One arginine stands out on this target: it sits in a loop, with two of the binder's helices closing in on it. The target is a putative restriction endonuclease domain-containing protein from Myxococcota, and the binder is an 80-residue miniprotein.

Here is the target: MSTEAHRQVHGRAHRDGRGRDPTFYPVEKKMGEDSLQTWIVELLRPLIERWYQELGRPRFVGADQFIYYQQFDPSKVVAPDVYVLPGVPPGRRVRSWKVWETGIAPSFALEVVSSDEPYKDYVDAPERYRELGVRELVIFDPDWERSRDRVRWQRYRRLKTRGFVRVETTNVDRIYARVLGCWLRVIGAGDAARVRLATGSEGEALFPTAAEAERAAREAERAAREAERAAKEAALERVAALEAQLASTASAKDKGPGAP

And here is the starting design: SREERERSARENRDDFAQYEDLAERYAAHPDDEFAEIVRRAVSDQLDELAADVRRIPDEEGERLLARARRLFAEAERARR

Predicted starting complex, target first:
């Protein structure tokens, strides 16, 4: 008898998730105490957002917000350090995300291991992200050499309806994030460690920051204007040379035998 | 490598299965505003699958991509 009630829970949330749910879903997160984690997120979040803009596929990229994945149970929650919501444009205000309203889980999430709860990031996070239904989770440990497990990068993928598995670990400076379509690459060391994006088959080309891209665009525009000016000057010189040739030819005809 | 190609093929199949579920949610979504978000998510994931198949081409991947495009068109018609 109770077995039938269990099955009913799985397939209904979409119709009843709107406006009639009395459950309180907090939107405020515990304040972070790890400034290195904050610095990594502050650089990476806008890089991922601009990466999608450069691809012509703009997406909302969030940080440190609650994502609830089971209606009526606010304990079923994650707060990824960085996450990507497919279908949501950048600039849309998101205070928290309730997966059951759309059926959309984040496509990508990144967790930065903190010294305060390293065991939780390695054990609890993958299980919660499995229930969430994220397509790709990357766990980055900036202090991996001192950590118990000594693993710098872990990449989890959803491979089957039930399979959320760790598909890759590596201690080198970079890992390919398949869902993002680019590399995550560490720059710097210790407290100066930051995560950037990179392209190329080996992650050899750093994806520029907004400041770097703006500088490159200004330099490219200046070079293009100089090239255009030079081409215009060359064309004008060619025209002047042709006009001089025509005038010389016309003058020779006018000085023929009939001229005084 | 062979291992990288096999992993890519498995991931393509899993991504398509999730894409299929997402397309069904778009077609049947009860709220028009949320349905538009889901539609964009379907389109986003289709673009991702296309990029993945281009990066490591295989014949099954091409067939999955063709099916994904047909499913999106079907969901668009069902939504009308």

That arginine is the target's R178, and R57, R59, R135 and R157 add to the positive charge of the site. The binder's first helix runs past target residues 157 to 160, while its second reaches from E101 and T102, across the loop around G87, to Y176.

All the structures and outcomes we will discuss are computational estimates, and none has been measured. Each trial alters the best design so far, which we call the template, and is compared with it.

## Trial 1: D52N

We begin in the binder's second helix with D52N, which is predicted to be beneficial. The aspartate forms a salt bridge with the target's R178. Asparagine gives up the charge, but stays against that arginine and hydrogen-bonds to its backbone. With other binder acids already serving R178, an amide may be more useful here. This design becomes the template.

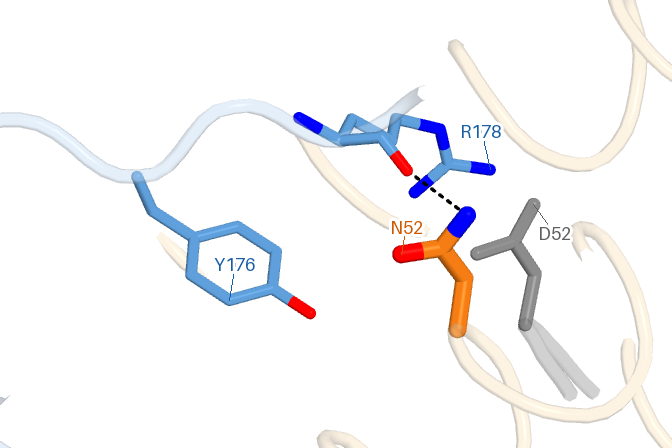
D52N beside the target's Y176 and R178, with the old side chain gray, the new one orange and target residues blue. In every panel, a dashed line is a polar contact in that particular model; the discussion ignores those that don't recur across predictions.

## Trial 2: D14L

D14L, in the first helix, is predicted to be neutral. Both side chains rest against the target's L159, but leucine loses the aspartate's hydrogen bond to the backbone of K160. A nonpolar match with L159 may offset that loss. We keep the aspartate.

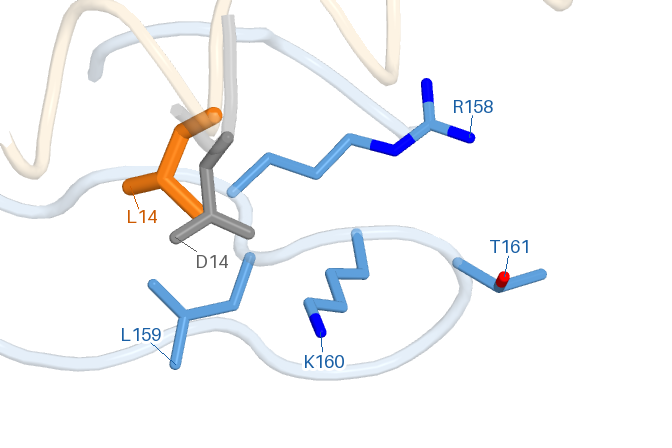
D14L with the target's R158, L159, K160 and T161.

## Trial 3: E11R and D47P

Together, E11R in the first helix and D47P in the second are predicted to be strongly deleterious. In the template, E11 pairs with the target's R155, R157 and R178, and D47 with its R57. The variant cannot be placed reliably on the target, so its contacts are unknown. Charge repulsion and a proline-disrupted helix are both plausible causes. Neither change is kept.

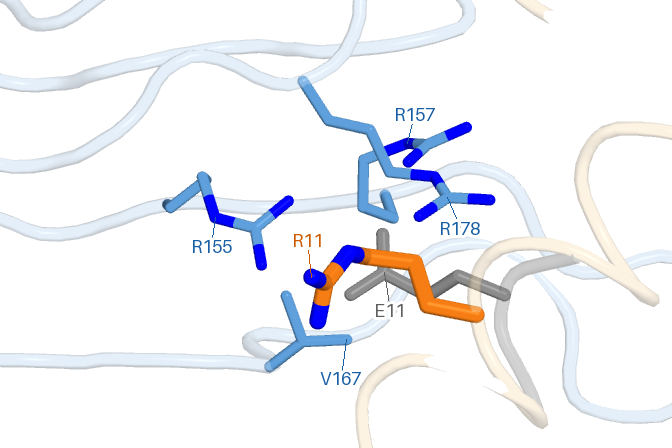
E11R, with the variant laid onto the template's pose, near the target's R155, R157, V167 and R178.

## Trial 4: L22V and F34H

The prediction for L22V with F34H is neutral. In the first helix, L22 only grazes the target's I104, and valine finds no lasting partner. In the second, histidine preserves the phenylalanine's contact with the target's E101 and T102, adding a hydrogen bond to the E101 backbone. Either ring seems able to cover this patch. The template stays.

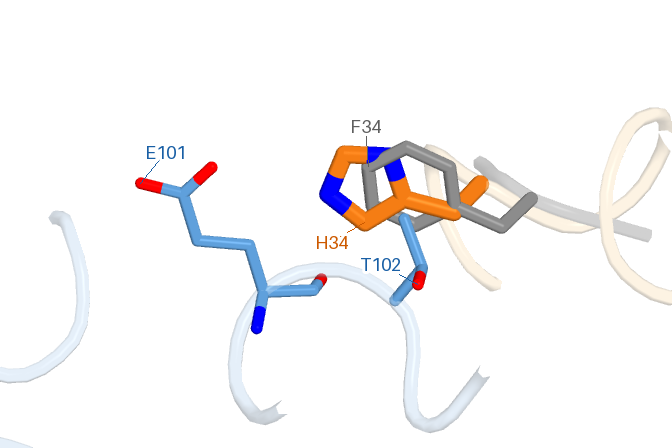
F34H with the target's E101 and T102.

## Trial 5: E11I and E48L

Next come E11I and E48L, one in each helix, and they are predicted to be strongly deleterious. Isoleucine still lies against the target's R178, and leucine against its V179, but the salt bridges of both glutamates disappear, including that from E48 to the target's R135. Lost charge pairing is a likely cost, though we cannot divide it between the positions. Both glutamates remain.

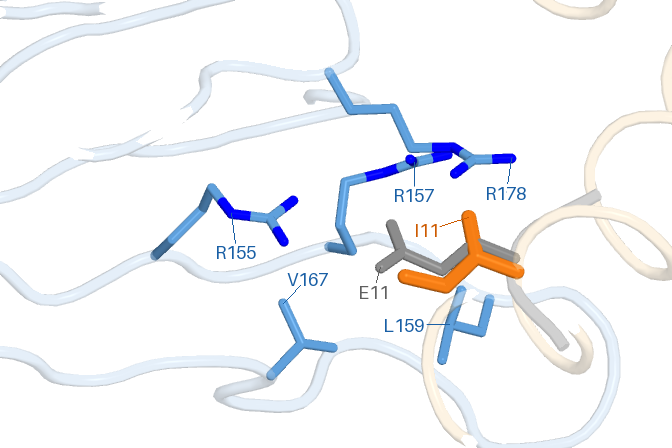
E11I among the target's R155, R157, L159, V167 and R178.

## Trial 6: L22K and E48A

Combining L22K with E48A is predicted to be strongly deleterious. Alanine loses the bridge to the target's R135 and hardly reaches R178 or V179, while lysine brings a positive charge close to R135. That arginine thus trades an attractive neighbor for a repulsive one. This trial and the previous one both point to the binder's E48, although neither isolates it. We discard the pair.

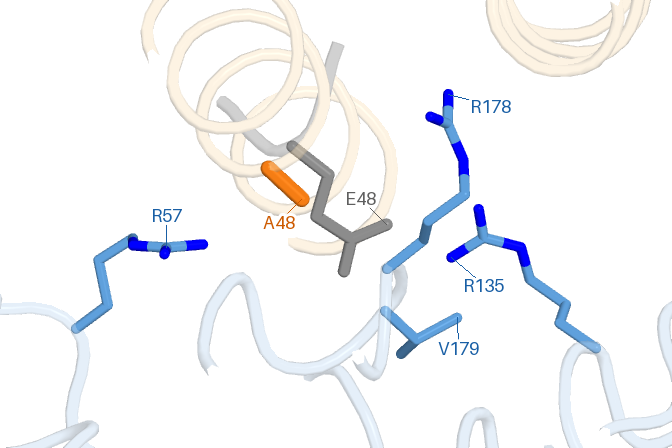
E48A with the target's R57, R135, R178 and V179.

## Trial 7: S8L

S8L, early in the first helix, is predicted to be neutral. Serine and leucine alike just brush the target's R178, so the extra bulk appears to find little to hold. The binder's N52 loses touch with R178 and its Q18 gains a hydrogen bond to the target's R135, with no clear net effect. Serine stays.

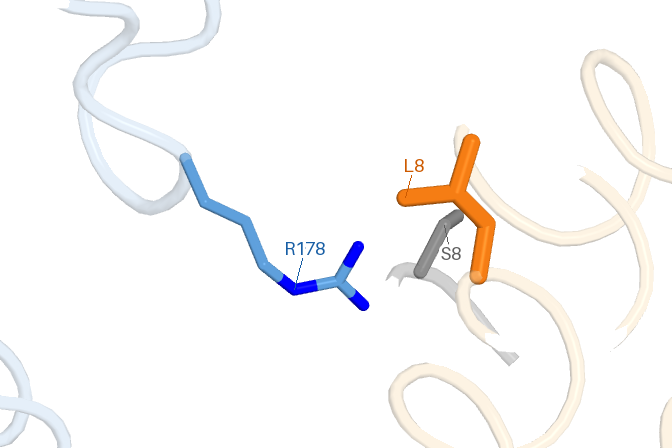
S8L near the target's R178.

## Trial 8: Q18H and L22A

Two changes in the first helix, Q18H and L22A, are together predicted to be beneficial. Histidine retains the glutamine's contact with the target's R158, backbone hydrogen bond included, and also leans on K160. Alanine gives up only a faint touch on the target's I104. The ring's broader contact is a reasonable explanation, but the changes are not tested separately. Both enter the template.

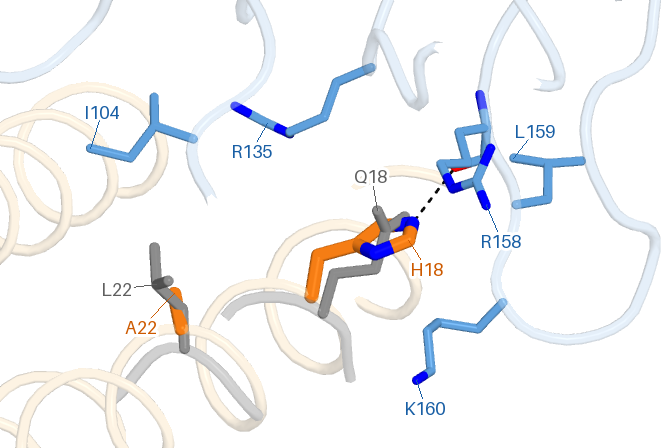
Q18H and L22A with the target's I104, R135, R158, L159 and K160.

## Trial 9: D15E and I37V

D15E in the first helix, paired with I37V in the second, is predicted to be deleterious. The aspartate bridges to the target's R135, R157 and R178, whereas the longer glutamate misses R178. Valine, like isoleucine, sits against the target's G87. The charge is conserved, so a poorer fit at either position may be responsible. The template is unchanged.

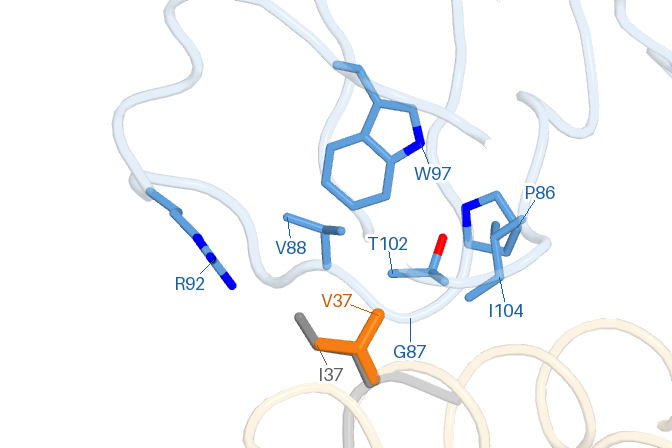
I37V with the target's P86, G87, V88, R92, W97, T102 and I104.

## Trial 10: D14Y and I37Y

Introducing two tyrosines, D14Y and I37Y, is predicted to be neutral. The binder's Y14 meets the target's L159, as the aspartate does. Its Y37 spreads beyond the target's G87 to V88, P89 and I104, and hydrogen-bonds to R92. Meanwhile, the binder's H18 loses its backbone hydrogen bond to R158 and its contact with K160, which may cancel the gain. Neither tyrosine is retained.

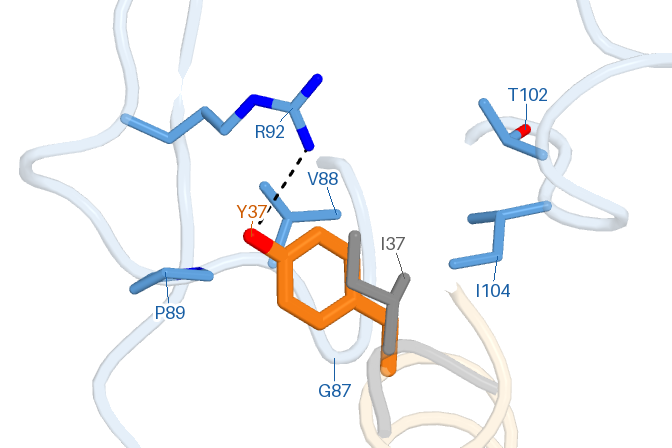
I37Y with the target's G87, V88, P89, R92, T102 and I104.

## Trial 11: D14K

On its own, D14K is predicted to be strongly deleterious. Lysine still touches the target's L159, but the binder's E11 loses its bridge to R155, and N52 its hydrogen bond to the R178 backbone. Since leucine and tyrosine are tolerated at position 14, the trouble is probably the added positive charge near the target's R157 and K160. We keep D14.

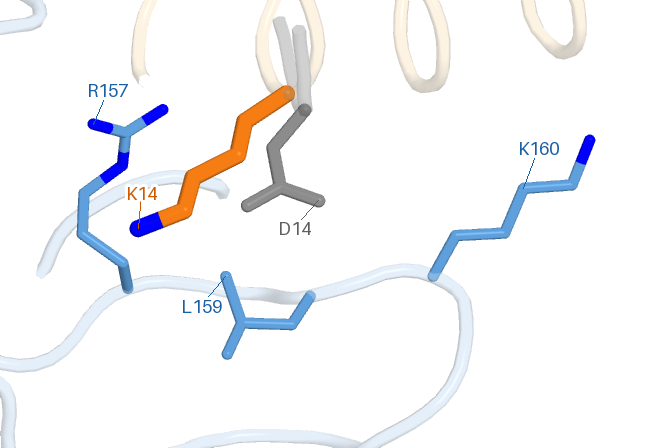
D14K with the target's R157, L159 and K160.

## Trial 12: D15E and I37T

D15E returns, now with I37T, and the prediction is neutral. This time the glutamate forms no salt bridge and merely skims the target's R135 and R178. Threonine stays against G87, and its hydroxyl hydrogen-bonds to the target's R92. That bond, which valine cannot make, may compensate for the weaker pairing at position 15. The template stands.

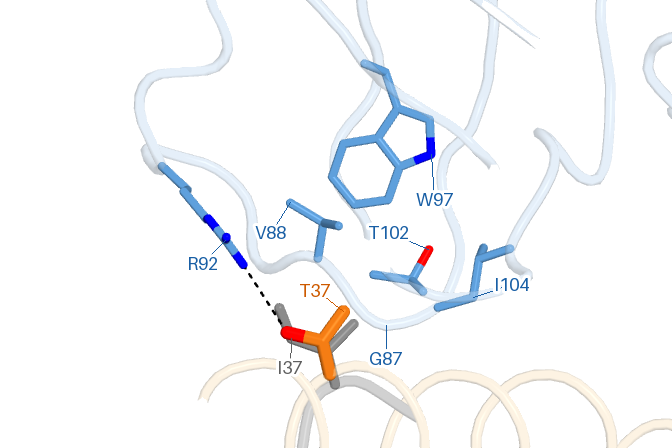
I37T with the target's G87, V88, R92, W97, T102 and I104.

## Trial 13: A17H and D44I

A17H in the first helix and D44I in the second are predicted to be deleterious as a pair. Histidine lies against the target's K160, just as alanine does. Isoleucine keeps contact with the target's R59 and P86, but cannot supply the aspartate's salt bridge to R59 or its hydrogen bond to the G87 backbone. Those losses are the clearer suspect, though crowding at position 17 is possible. Both changes are dropped.

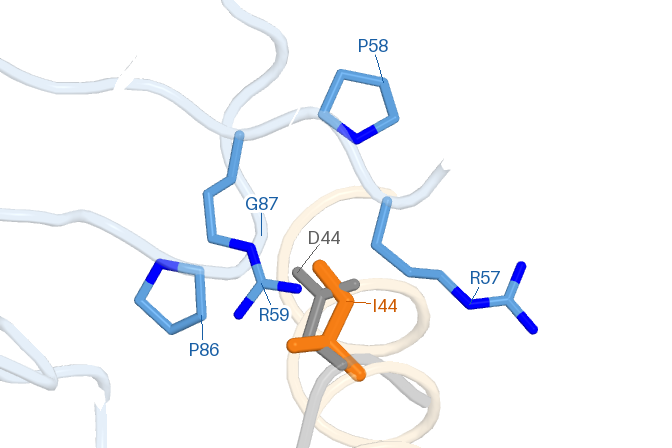
D44I with the target's R57, P58, R59, P86 and G87.

## Trial 14: F34G and N52L

For F34G with N52L, both in the second helix, the predicted effect is strongly deleterious. Glycine leaves the target's E101 and T102 without the ring that covers them, and it may also loosen the helix. Leucine forfeits the asparagine's hydrogen bond to the R178 backbone and scarcely meets that residue. Both ends of the helix seem to lose their grip, and we keep neither change.

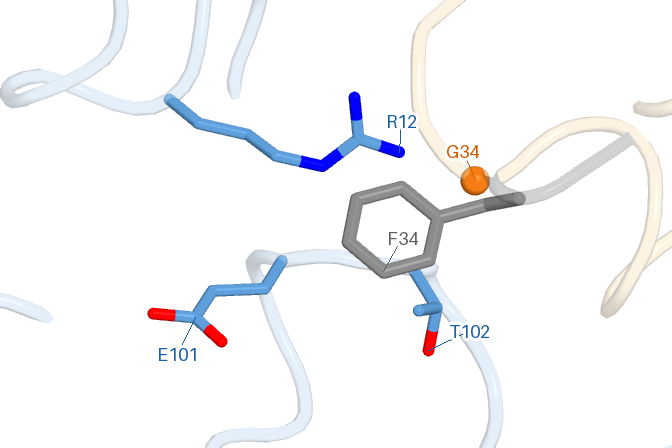
F34G with the target's R12, E101 and T102.

## Trial 15: S8R and N12D

Back in the first helix, S8R and N12D are predicted to be neutral. Arginine at position 8 remains as peripheral to the target's R178 as serine. Aspartate turns the asparagine's hydrogen bond with R178 into a salt bridge, but the binder's E11 loses its bridges to R155 and R157. Charge pairing appears to be redistributed with little gain, and the template stays.

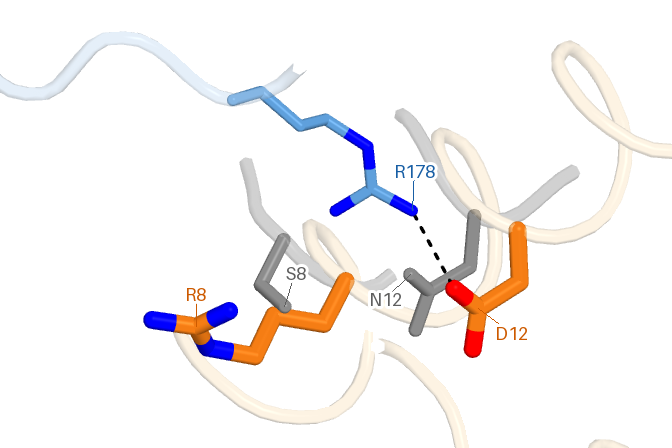
N12D and S8R beside the target's R178.

## Trial 16: E11L and Q45F

E11L in the first helix, with Q45F in the second, is predicted to be beneficial. Leucine abandons the glutamate's polar bonds to the target's R155, R157 and R178, yet still nestles against R178. Phenylalanine takes the glutamine's place against the target's R135.

Arginine offers a hydrocarbon stem and a flat charged group, so a leucine or an aromatic ring can be a good neighbor. We cannot credit either change alone, but E11's salt bridges are dispensable in this setting, which strengthens the suspicion that losing E48 matters in trial 5. Both changes join the template.

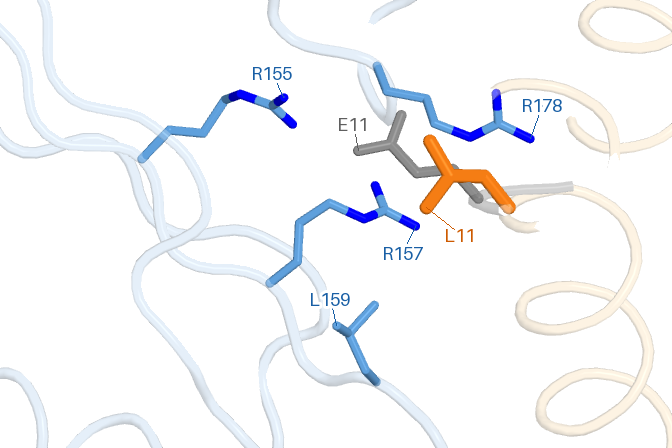
E11L with the target's R155, R157, L159 and R178.

## Trial 17: A17W

The single change A17W, in the first helix, is predicted to be deleterious. Tryptophan touches the target's K160, as alanine does, but the binder's D14 and H18 no longer rest against that lysine, and D21 loses its salt bridge to it. The large ring probably crowds out these partners. Alanine remains.

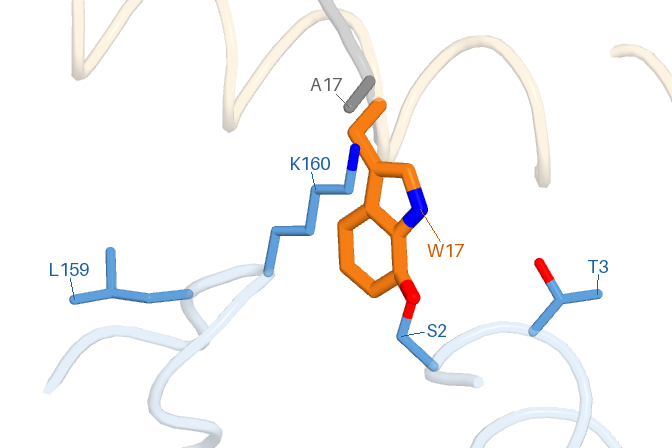
A17W with the target's S2, T3, L159 and K160.

## Trial 18: R55H

R55H, in the second helix, is predicted to be neutral. The arginine lies along the target's Y176 and hydrogen-bonds to it, but also holds a positive charge near R178. Histidine removes that repulsion while nearly losing Y176, and the two effects may balance. We keep the arginine.

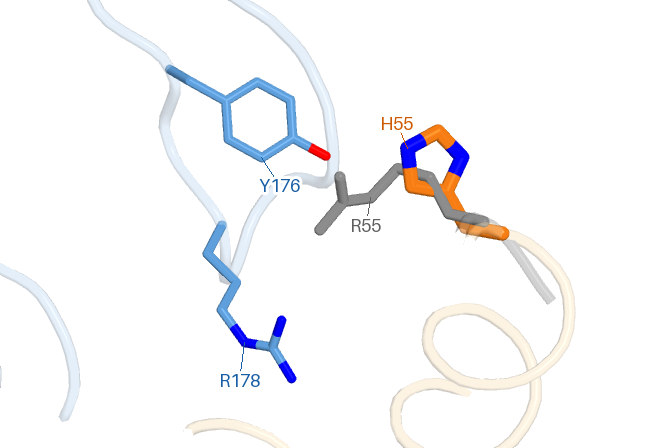
R55H with the target's Y176 and R178.

The best design overall is therefore the one from trial 16. It carries E11L, Q18H, L22A, Q45F and D52N, and its predicted binding is far better than that of the start, with a confidently modelled interface.

Here is its sequence: SREERERSARLNRDDFAHYEDAAERYAAHPDDEFAEIVRRAVSDFLDELAANVRRIPDEEGERLLARARRLFAEAERARR

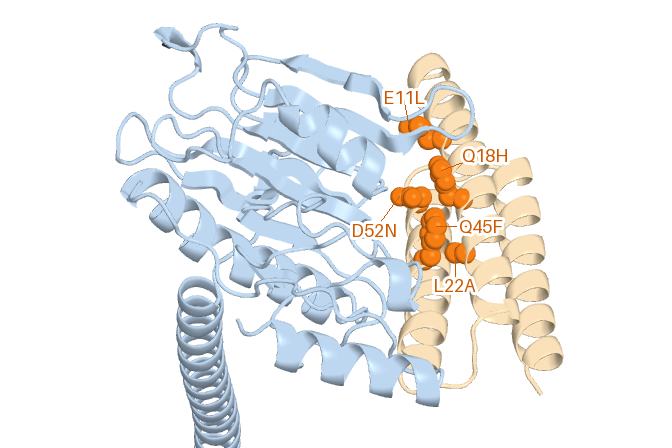
The final complex, with the target pale blue, the binder pale orange and the side chains that differ from the start as orange spheres.

So what does this target want from a binder? The predictions favor well-placed acids: D15 for the target's R157 and R178, D44 for its R59 and G87 backbone, and E48 for its R135. They also favor uncharged neighbors for the arginines, with L11 and N52 against R178 and F45 against R135. Around the target's R158 and K160, they prefer histidine at binder position 18 and a small residue at 17, leaving room for D14 and D21. A ring at position 34 suits the target's E101 and T102. Much of this evidence comes from paired changes, so the individual assignments remain inferences.

Binder positions 8 and 55 look more forgiving, and extra contact at 37 brings no clear predicted gain. The predictions argue against positive charge at 14 and bulk at 17 and, less directly, against positive charge at 11 or 22, proline or glycine within the second helix, and removing the acids at 44 and 48.